# Fitting an antibody to a bacterial SH3b domain

How can a protein grip a surface that is both oily and polar? This site on an SH3b domain-containing protein from Sorangium cellulosum mixes aromatic rings, which favor close nonpolar packing, with hydroxyls, amides and exposed backbone, which need hydrogen-bond partners once water is displaced.

Target sequence: MTNGAINAACADSLTLRSSPGGATIGTMYTGPYNGISKFYVASTDKNGWSYGYSYSLGSWGYAMAYYLTTSYGESGTPGQIGYNYACYRSDGTGRGGGIG

Starting antibody Fv: VH: DVQLQESGPSLVKPSQTLSLTCSVTGDSIRANVWSWIRKFPGNRLEYMGYVDFFGDTYYNPSLKSRISITRDTSKNQYYLDLNSVTTEDTATYYCANVALSYWGQGTLVTVSA VL: DIVLTQSPATLSVTPGNSVSLSCRASQSVYVLLHWYQQKSHESPRLLIKYASTRASGIPSRFSGSGSGTDFTLSINSVETEDFGMYFCQQNSNETRTFGGGTKLEIK

Folding the sequences together gives this model.
């Protein structure tokens, strides 16, 4: 997670919430058919909740900072053969995939 | 109370650049990601692209070589430029937020000799 | 591109009757499928977001269902103000796409 930057939602699904741990606004999805979901991080609290903007949902809200990363990349077009993506969290765990 | 309004010429000649302005009131454009959409005769809608907080853009691949979306935060406006138009670009053009929950009224642009 | 196929193209209904409109995606869009109404000379109006959640101010006679590739908009007891175009729209990827629309008209 990096404040002031566009991050990837590095999870198959990541919930956007109206407050830290609060009510669901919507869900961001990352996978080989839709690609990486973008989230701009404005700030992050001491409990690991990032305030920011989901590009897919078009909404400000809170997401768990653990799943947000600037260590990500894509090649090809989501949903098409040859697409690949990867993202890595701060602990070195990650998500990745493609369409072969 | 966010309101969006498109403005610009209603008639553009082939090979010219179609230029439109979206004026936003009731909120700062700095706080959102802003889109252009067009509706062709026959009711087909096409998402054209967006401009974000950094002035970075996404463009529909079908338009990538011809489209430019820019913004001016001091005027609370963002803009569409579509180069080298043909009659196939005749459409009603809409501005909207990236969630497509706030839409302008739309402006018809006719491309004709 | 993700193609959204709406059916039927035109739906004629007598006010008071109920209808269902279909939207089928060429690949999964999860629940990131939204429904819009557009009346003559108006801009699109968001009706249903995330497949099943009514937008603010939308009457309860409108409902949505589905996930993945098959989605339905239902209008229970159609009113005269409901006639017009209905579009589905997906945002599971950066290239947002729209369905071809269903025209709801008076029988």
């Amino acid at each position: 997670m990096t404040n002031g930057a566009i991050n990837a939602a590095c999870a198959d699904s990541l919930t956007l919430r109206s407050s830290p741990g609060g009510a669901t606004i919507g869900t961001m999805y990352t996978g080989p058919y839709n690609g990486i979901s973008k989230f701009y991080v404005a700030s992050t609290d001491k409990n690991g909740w990032s305030y920011g903007y989901s590009y897919s949902l078009g909404s400000w809200g809170y997401a768990m900072a653990y799943y947000l990363t600037t260590s990500y990349g894509e090649s090809g077009t989501p949903g098409q053969i040859g697409y690949n993506y990867a993202c890595y969290r701060s602990d070195g765990t990650g998500r990745g995939g493609g369409i072969g | 109370d966010v309101q969006l309004q498109e403005s610009g010429p209603s008639l553009v000649k082939p090979s010219q650049t179609l230029s439109l302005t979206c004026s936003v009131t009731g909120d700062s454009i700095r706080a959102n990601v802003w889109s252009w959409i067009r509706k062709f005769p026959g009711n087909r809608l096409e998402y054209m692209g967006y401009v974000d907080f950094f002035g970075d853009t996404y463009y529909n691949p079908s338009l990538k070589s011809r489209i430019s979306i820019t913004r001016d935060t001091s005027k609370n406006q963002y803009y569409l430029d579509l180069n080298s138009v043909t009659t196939e670009d005749t459409a009603t053009y809409y501005c909207a937020n990236v969630a497509l929950s706030y839409w302008g009224q739309g402006t018809l642009v006719t491309v004709s000799a | 591109d993700i193609v959204l196929t709406q059916s039927p193209a035109t739906l004629s209904v007598t006010p008071g009757n109920s209808v269902s409109l279909s939207c089928r995606a060429s690949q999964s869009v999860y629940v990131l499928l939204h429904w819009y109404q557009q009346k003559s000379h108006e801009s699109p109006r968001l009706l249903i977001k995330y497949a099943s959640t009514r937008a603010s101010g939308i009457p309860s006679r409108f409902s949505g269902s589905g996930s993945g590739t098959d989605f339905t908009l239902s209008i229970n007891s159609v009113e005269t103000e409901d006639f017009g175009m209905y579009f589905c729209q997906q945002n599971s990827n950066e290239t947002r796409t729209f369905g071809g629309g269903t025209k709801l008209e008076i029988k």

All structures and outcomes here are computed predictions, with no experimental measurement behind them. Antibody residues are marked HC (heavy chain) or LC (light chain), while unmarked residues belong to the target. Numbering is sequential along each chain. Each candidate is built from and compared with the working design, the best so far.

## 1. HC V98G/LC N93Q

HC Val98 rests against Tyr53, and LC Asn93 against Asn34. What comes of removing one side chain and lengthening the other?

The candidate scores far above the start and becomes the working design. LC Gln93 keeps the Asn34 contact and hydrogen-bonds to the backbones of Tyr33 and Pro78, while HC Gly98 only grazes Tyr53. The amide's longer reach may outweigh hydrogen bonds lost from HC Ala31 and HC Asn32, though neither mutation is tested alone.

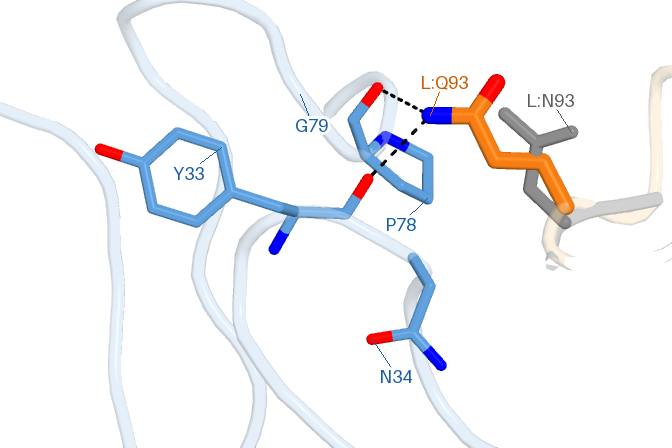
LC N93Q near Tyr33, Asn34 and Pro78, with the old side chain gray, the new one orange and target residues blue. Each close-up shows one of several predicted models, with close polar atoms joined by dashes; the text counts only contacts that most of the models share.

## 2. HC F53W/LC Y30F

HC Phe53 nestles among Tyr40, Tyr53, Tyr55 and Trp60. LC Tyr30 touches Tyr29 and hydrogen-bonds to Asn34. How do different rings fare?

This pair scores far below the working design, with no reliable binding geometry predicted. Tryptophan may overfill the aromatic cluster, and phenylalanine lacks a hydroxyl for Asn34.

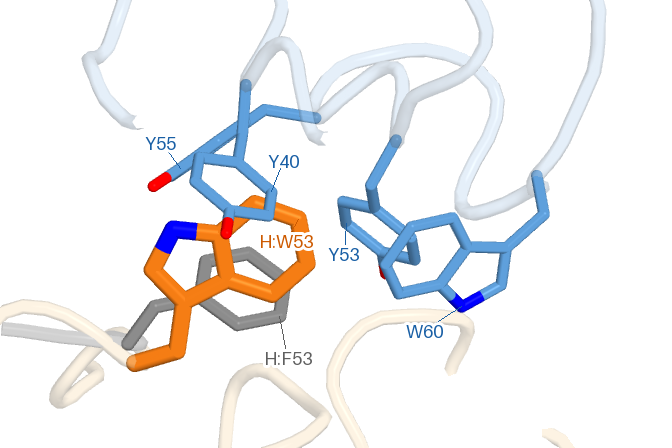
HC F53W overlaid on the earlier pose, among Tyr40, Tyr53, Tyr55 and Trp60.

## 3. HC A99G/LC L32I/LC Y50W

HC Ala99 touches Gly58, LC Leu32 skims Tyr29 and its neighbors, and LC Tyr50 lies on Leu57, hydrogen-bonding to its backbone. What does redistributing their bulk do?

The result scores far below the working design. LC Trp50 keeps both interactions and adds Ile25 and Ser59, and LC Ile32 meets Tyr29, but HC Gly99 hardly reaches the target. Losing alanine's methyl may matter, although the contacts do not clearly explain the drop.

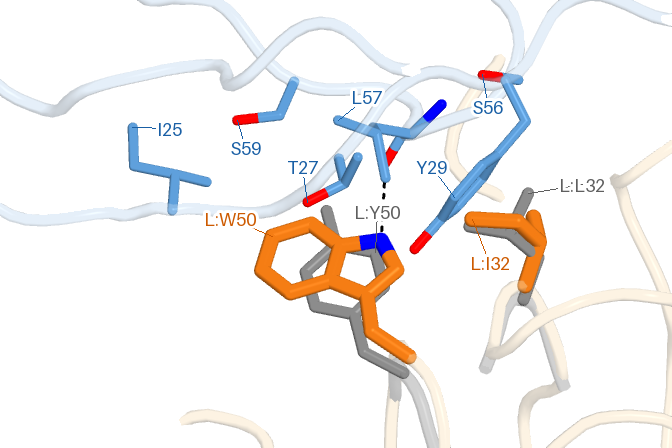
LC Y50W and LC L32I near Ile25, Tyr29, Leu57 and Ser59.

## 4. HC F53S/LC L32P

HC Phe53 fills the aromatic cluster, while LC Leu32 makes only glancing contacts. Can serine and proline stand in?

The candidate scores far below the working design, and its placement is uncertain. Serine probably leaves a cavity, and proline may distort the LC loop.

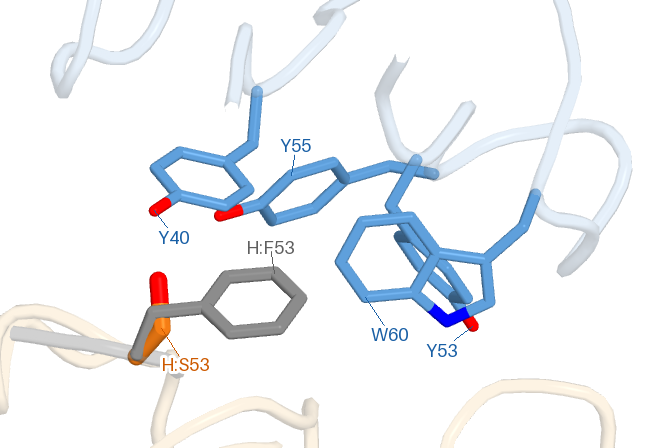
HC F53S overlaid on the earlier pose, with Tyr40, Tyr53, Tyr55 and Trp60.

## 5. HC Y50H/LC R96E

HC Tyr50 packs against Tyr55, whose backbone hydrogen-bonds to LC Arg96. What follows from a smaller ring and a reversed charge?

Together they score far below the working design, yielding no dependable pose. Glutamate cannot donate a hydrogen bond as arginine does, and histidine may cover Tyr55 less well.

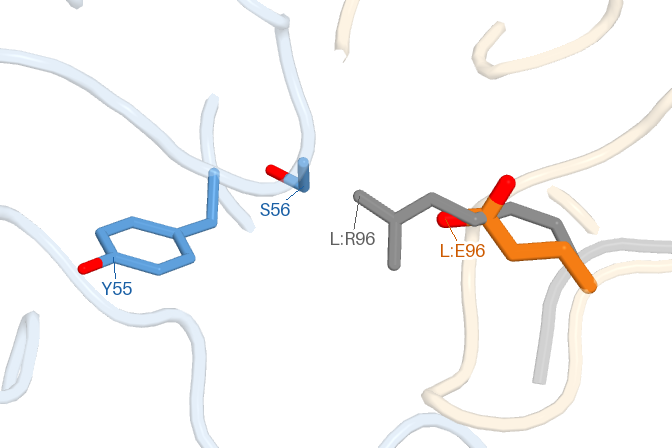
LC R96E overlaid on the earlier pose, beside Tyr55 and Ser56.

## 6. HC A99T/LC Y50D

HC Ala99 sits against Gly58, and LC Tyr50 against Leu57. How does this patch take to more polar partners?

It is a pairing that scores far below the working design. HC Thr99 still meets Gly58, but LC Asp50 scarcely reaches Ile25 or Leu57. A carboxylate probably suits these oily neighbors poorly, and threonine may fit awkwardly.

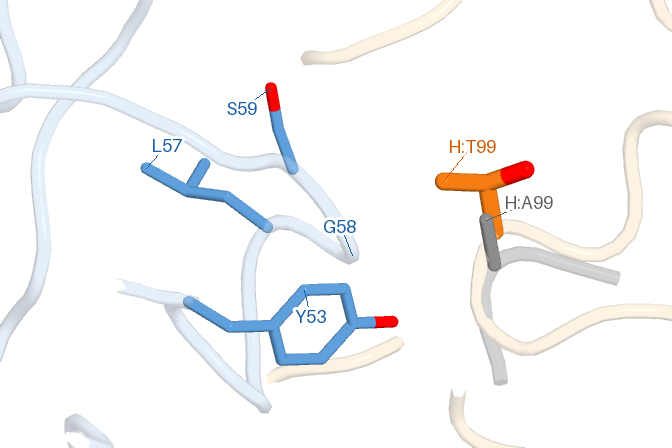
HC A99T beside Tyr53, Leu57, Gly58 and Ser59.

## 7. HC F53Q/HC G98L

HC Phe53 contacts the aromatic cluster, and HC Gly98 lies just within reach of Tyr53. What if bulk moves between them?

The candidate scores far below the working design. The antibody shifts, leaving HC Gln53 faintly touching Met1 and Thr2, and HC Leu98 against Gly4 and Ala5. Losing the ring, crowding Tyr53, or both could explain the displacement.

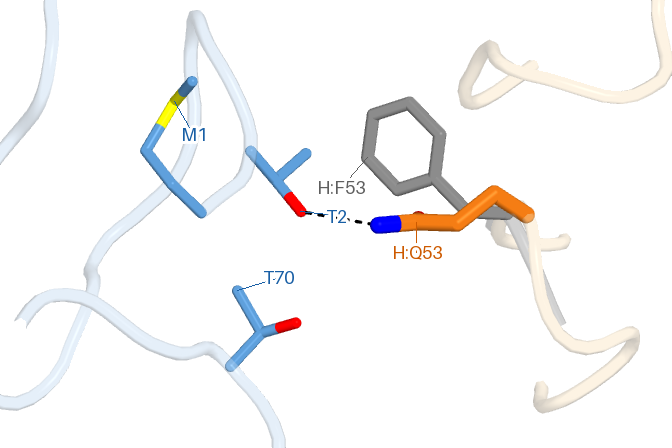
HC F53Q near Met1, Thr2 and Thr70, with the old binder overlaid on the new pose.

## 8. HC A31N/LC Y30Q

HC Ala31 brushes Trp60, while LC Tyr30 contacts Tyr29 and hydrogen-bonds to Asn34. What do amides offer here?

This version scores above the working design and replaces it. LC Gln30 preserves the Tyr29 contact and the hydrogen bond, and HC Asn31 remains peripheral. LC Ser92 gains hydrogen bonds to Asn34, and LC Gln27 settles against Tyr33. The slimmer glutamine may let these loops close in, though its contribution is not isolated.

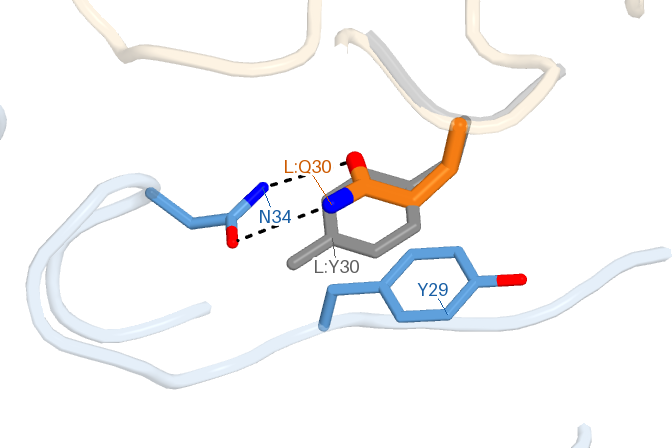
LC Y30Q beside Tyr29 and Asn34.

## 9. HC Y50R/LC Q30W

HC Tyr50 lies against Tyr55, and LC Gln30 spans Tyr29 and Asn34. Do arginine and tryptophan suit these places?

The pair scores far below the working design, and no trustworthy pose emerges. Arginine may be repelled by nearby Lys38, while tryptophan could crowd Asn34.

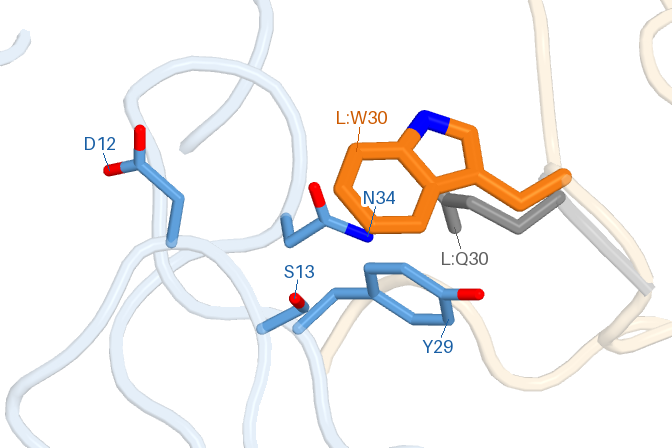
LC Q30W overlaid on the earlier pose, near Tyr29 and Asn34.

## 10. LC V31T/LC N91S/LC T95L

LC Asn91 touches Ser56 and hydrogen-bonds to its backbone. LC Val31 and LC Thr95 have no consistent target partner. Do these positions matter?

Scoring above the working design, the candidate takes its place. LC Ser91 keeps both interactions, LC Thr31 grazes Tyr29, and LC Leu95 stays clear of the target. LC Leu32 gains contact with Leu57 and LC Tyr50 with Ile25, although LC Ser92 loses one bond to Asn34. The three mutations may together seat the light chain more snugly.

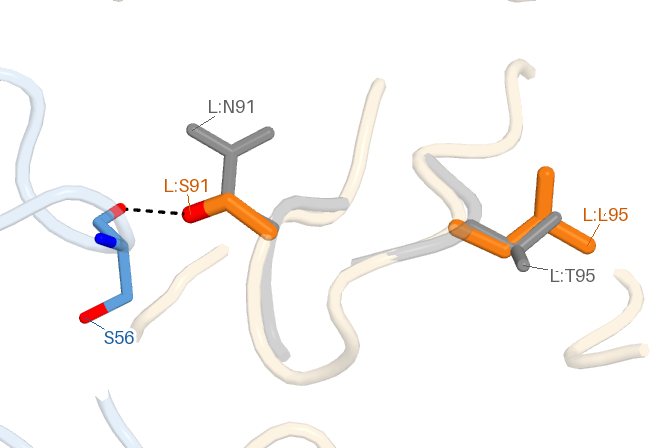
LC N91S and LC T95L, shown with Ser56.

## 11. HC Y50L/LC L32F

HC Tyr50 now hydrogen-bonds to Lys38 as well as covering Tyr55. LC Leu32 contacts Tyr29 and Leu57. What happens when one loses a ring and the other gains one?

The exchange scores far below the working design, with no convincing pose. Leucine cannot hydrogen-bond to Lys38, and phenylalanine may be too large for its space.

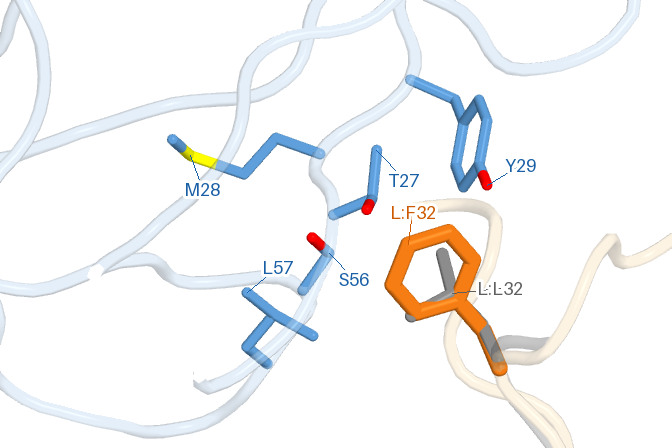
LC L32F overlaid on the earlier pose, near Thr27, Tyr29 and Leu57.

## 12. LC Y50I/LC S91T

LC Tyr50 touches Ile25 and Leu57 and bonds to the Leu57 backbone, while LC Ser91 bonds to that of Ser56. How do branched replacements compare?

They score about level with the working design, which is retained. LC Thr91 preserves the Ser56 interactions, and LC Ile50 keeps only the packing against Leu57. Nonpolar contact may thus matter more here than tyrosine's hydrogen bond.

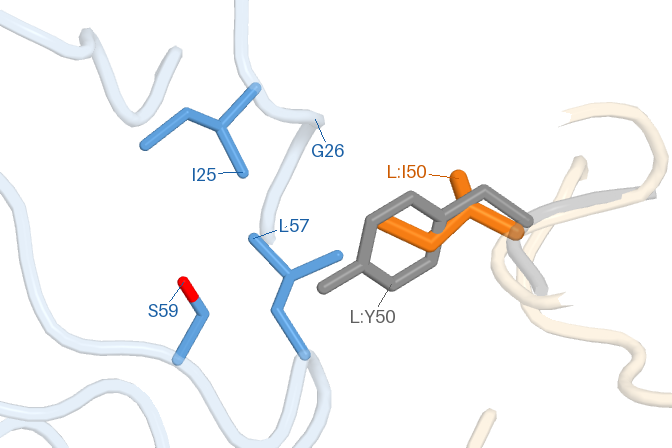
LC Y50I near Ile25, Leu57 and Ser59.

## 13. HC V33T/HC D52R/HC F53L

HC Val33 touches Tyr53 and Tyr55, HC Asp52 hydrogen-bonds to Tyr55, and HC Phe53 sits in the aromatic cluster. What does changing all three do?

The candidate scores far below the working design and cannot be placed reliably. Arginine replaces a compact acceptor with a long cation, leucine removes a ring, and threonine adds polarity. Any could disturb the fit around Tyr55.

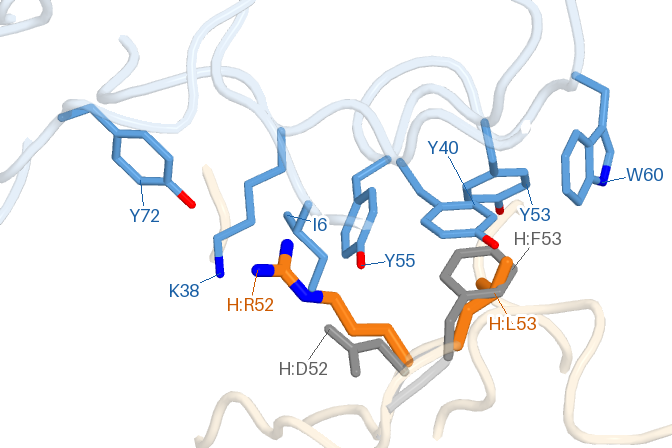
HC F53L and HC D52R overlaid on the earlier pose, near Tyr40, Tyr53, Tyr55 and Trp60.

## 14. HC D52L/LC Y50F

HC Asp52 hydrogen-bonds to Tyr55, and LC Tyr50 to the Leu57 backbone. What if both become nonpolar?

This combination scores far below the working design, leaving the pose unresolved. Since candidate 12 gives up the Leu57 bond at little apparent cost, losing HC Asp52 is the likelier cause.

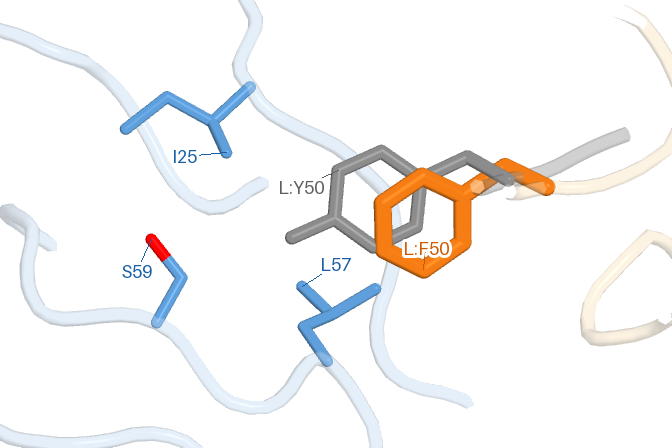
LC Y50F beside Ile25, Leu57 and Ser59.

## 15. HC F54E/LC S92D

HC Phe54 covers Ala5, Ile6 and Tyr40, and the backbone of LC Ser92 hydrogen-bonds to Asn34. How does the site respond to added acids?

The candidate scores far below the working design. The pose moves, with HC Glu54 retaining only Ile6 and LC Asp92 grazing Ser56. New hydrogen bonds to Tyr53 and Ser59 form elsewhere, but contacts with Lys38, Tyr55 and Gly58 are lost. Charge is probably a poor substitute for a ring on this hydrophobic patch.

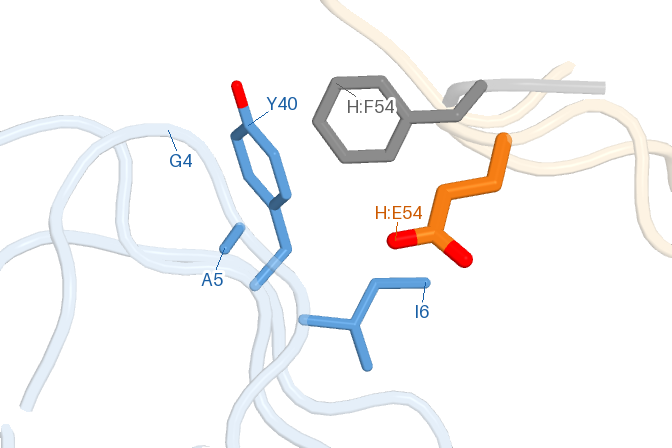
HC F54E near Ala5, Ile6 and Tyr40.

## 16. HC Y50W/HC F53I

HC Tyr50 links Lys38 and Tyr55, and HC Phe53 also touches Tyr55 within the cluster. What do other hydrophobic shapes achieve?

These score far below the working design. HC Trp50 still covers Tyr55 but loses the Lys38 bond, and HC Ile53 keeps Tyr40, Tyr53 and Trp60 but misses Tyr55. Hydrophobicity alone seems insufficient.

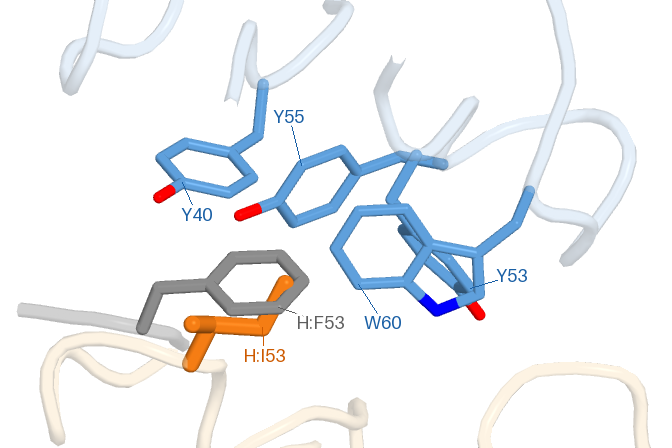
HC F53I among Tyr40, Tyr53, Tyr55 and Trp60.

## 17. HC V33Y/HC F53M

HC Val33 and HC Phe53 both press against Tyr53 and Tyr55. Can the ring change positions?

The rearrangement scores far below the working design, without a credible pose. Tyrosine may overcrowd valine's space, and flexible methionine lacks phenylalanine's flat face.

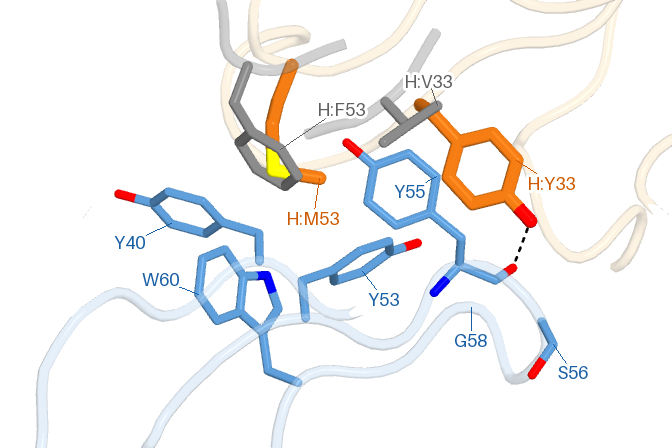
HC F53M and HC V33Y near Tyr40, Tyr53, Tyr55 and Trp60.

## 18. HC N32M/HC D52L

HC Asn32 lightly touches Tyr53, and HC Asp52 hydrogen-bonds to Tyr55. Do nonpolar replacements suit these tyrosines?

The candidate scores far below the working design, and its docking is uncertain. HC D52L also appears in candidate 14, which suggests that the Tyr55 hydroxyl needs its partner, though methionine may contribute.

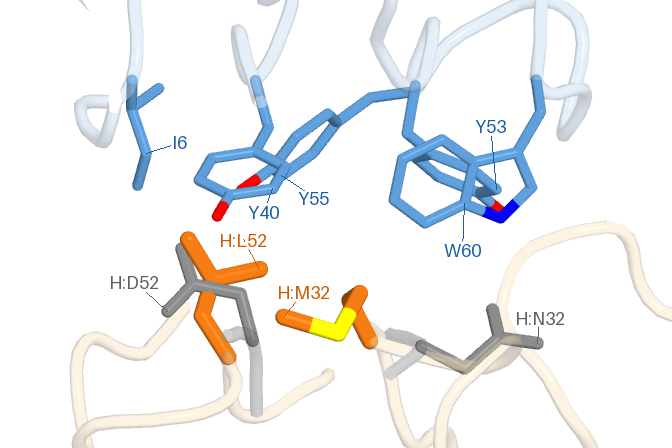
HC D52L and HC N32M overlaid on the earlier pose, near Tyr53, Tyr55 and Trp60.

## What this target wants

Candidate 10 is the best overall, carrying HC A31N/V98G and LC Y30Q/V31T/N91S/N93Q/T95L. It scores far above the start, and its interface is predicted with confidence.

Final sequences: VH: DVQLQESGPSLVKPSQTLSLTCSVTGDSIRNNVWSWIRKFPGNRLEYMGYVDFFGDTYYNPSLKSRISITRDTSKNQYYLDLNSVTTEDTATYYCANGALSYWGQGTLVTVSA VL: DIVLTQSPATLSVTPGNSVSLSCRASQSVQTLLHWYQQKSHESPRLLIKYASTRASGIPSRFSGSGSGTDFTLSINSVETEDFGMYFCQQSSQELRTFGGGTKLEIK

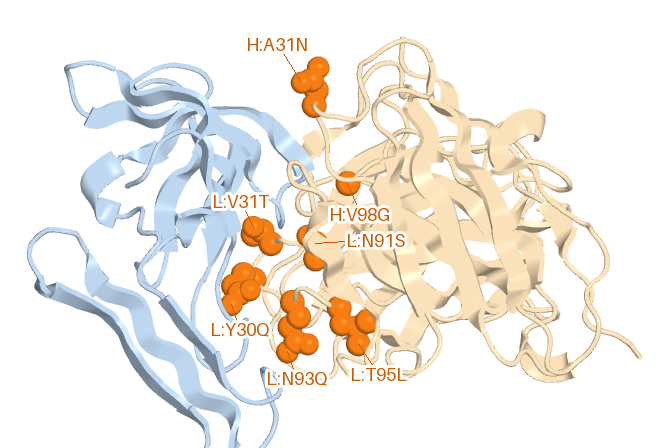
The final complex, with the target pale blue, the binder pale orange and side chains that differ from the start as orange spheres.

The predictions favor a closely fitted heavy-chain core: HC Phe53 in the aromatic cluster, HC Phe54 over Ile6 and Tyr40, and compact HC Val33 against Tyr53 and Tyr55. Around Tyr55, they favor hydrogen-bonding partners at HC Asp52 and LC Arg96, with HC Tyr50 and acidic LC Glu94 engaging Lys38. Small HC Gly98 and HC Ala99 suit the surface near Tyr53 and Gly58.

On the light chain, they favor glutamines at LC 27, 30 and 93 for the Tyr33–Asn34 loop, a small hydroxyl at LC 91 for Ser56, and hydrophobic side chains at LC 32 and 50 for Leu57.

They disfavor replacing HC Tyr50, HC Asp52 or HC Phe53, adding charge against oily patches, and adding bulk in tight spaces. Because the mutations always come in groups, these single-position preferences remain inferences.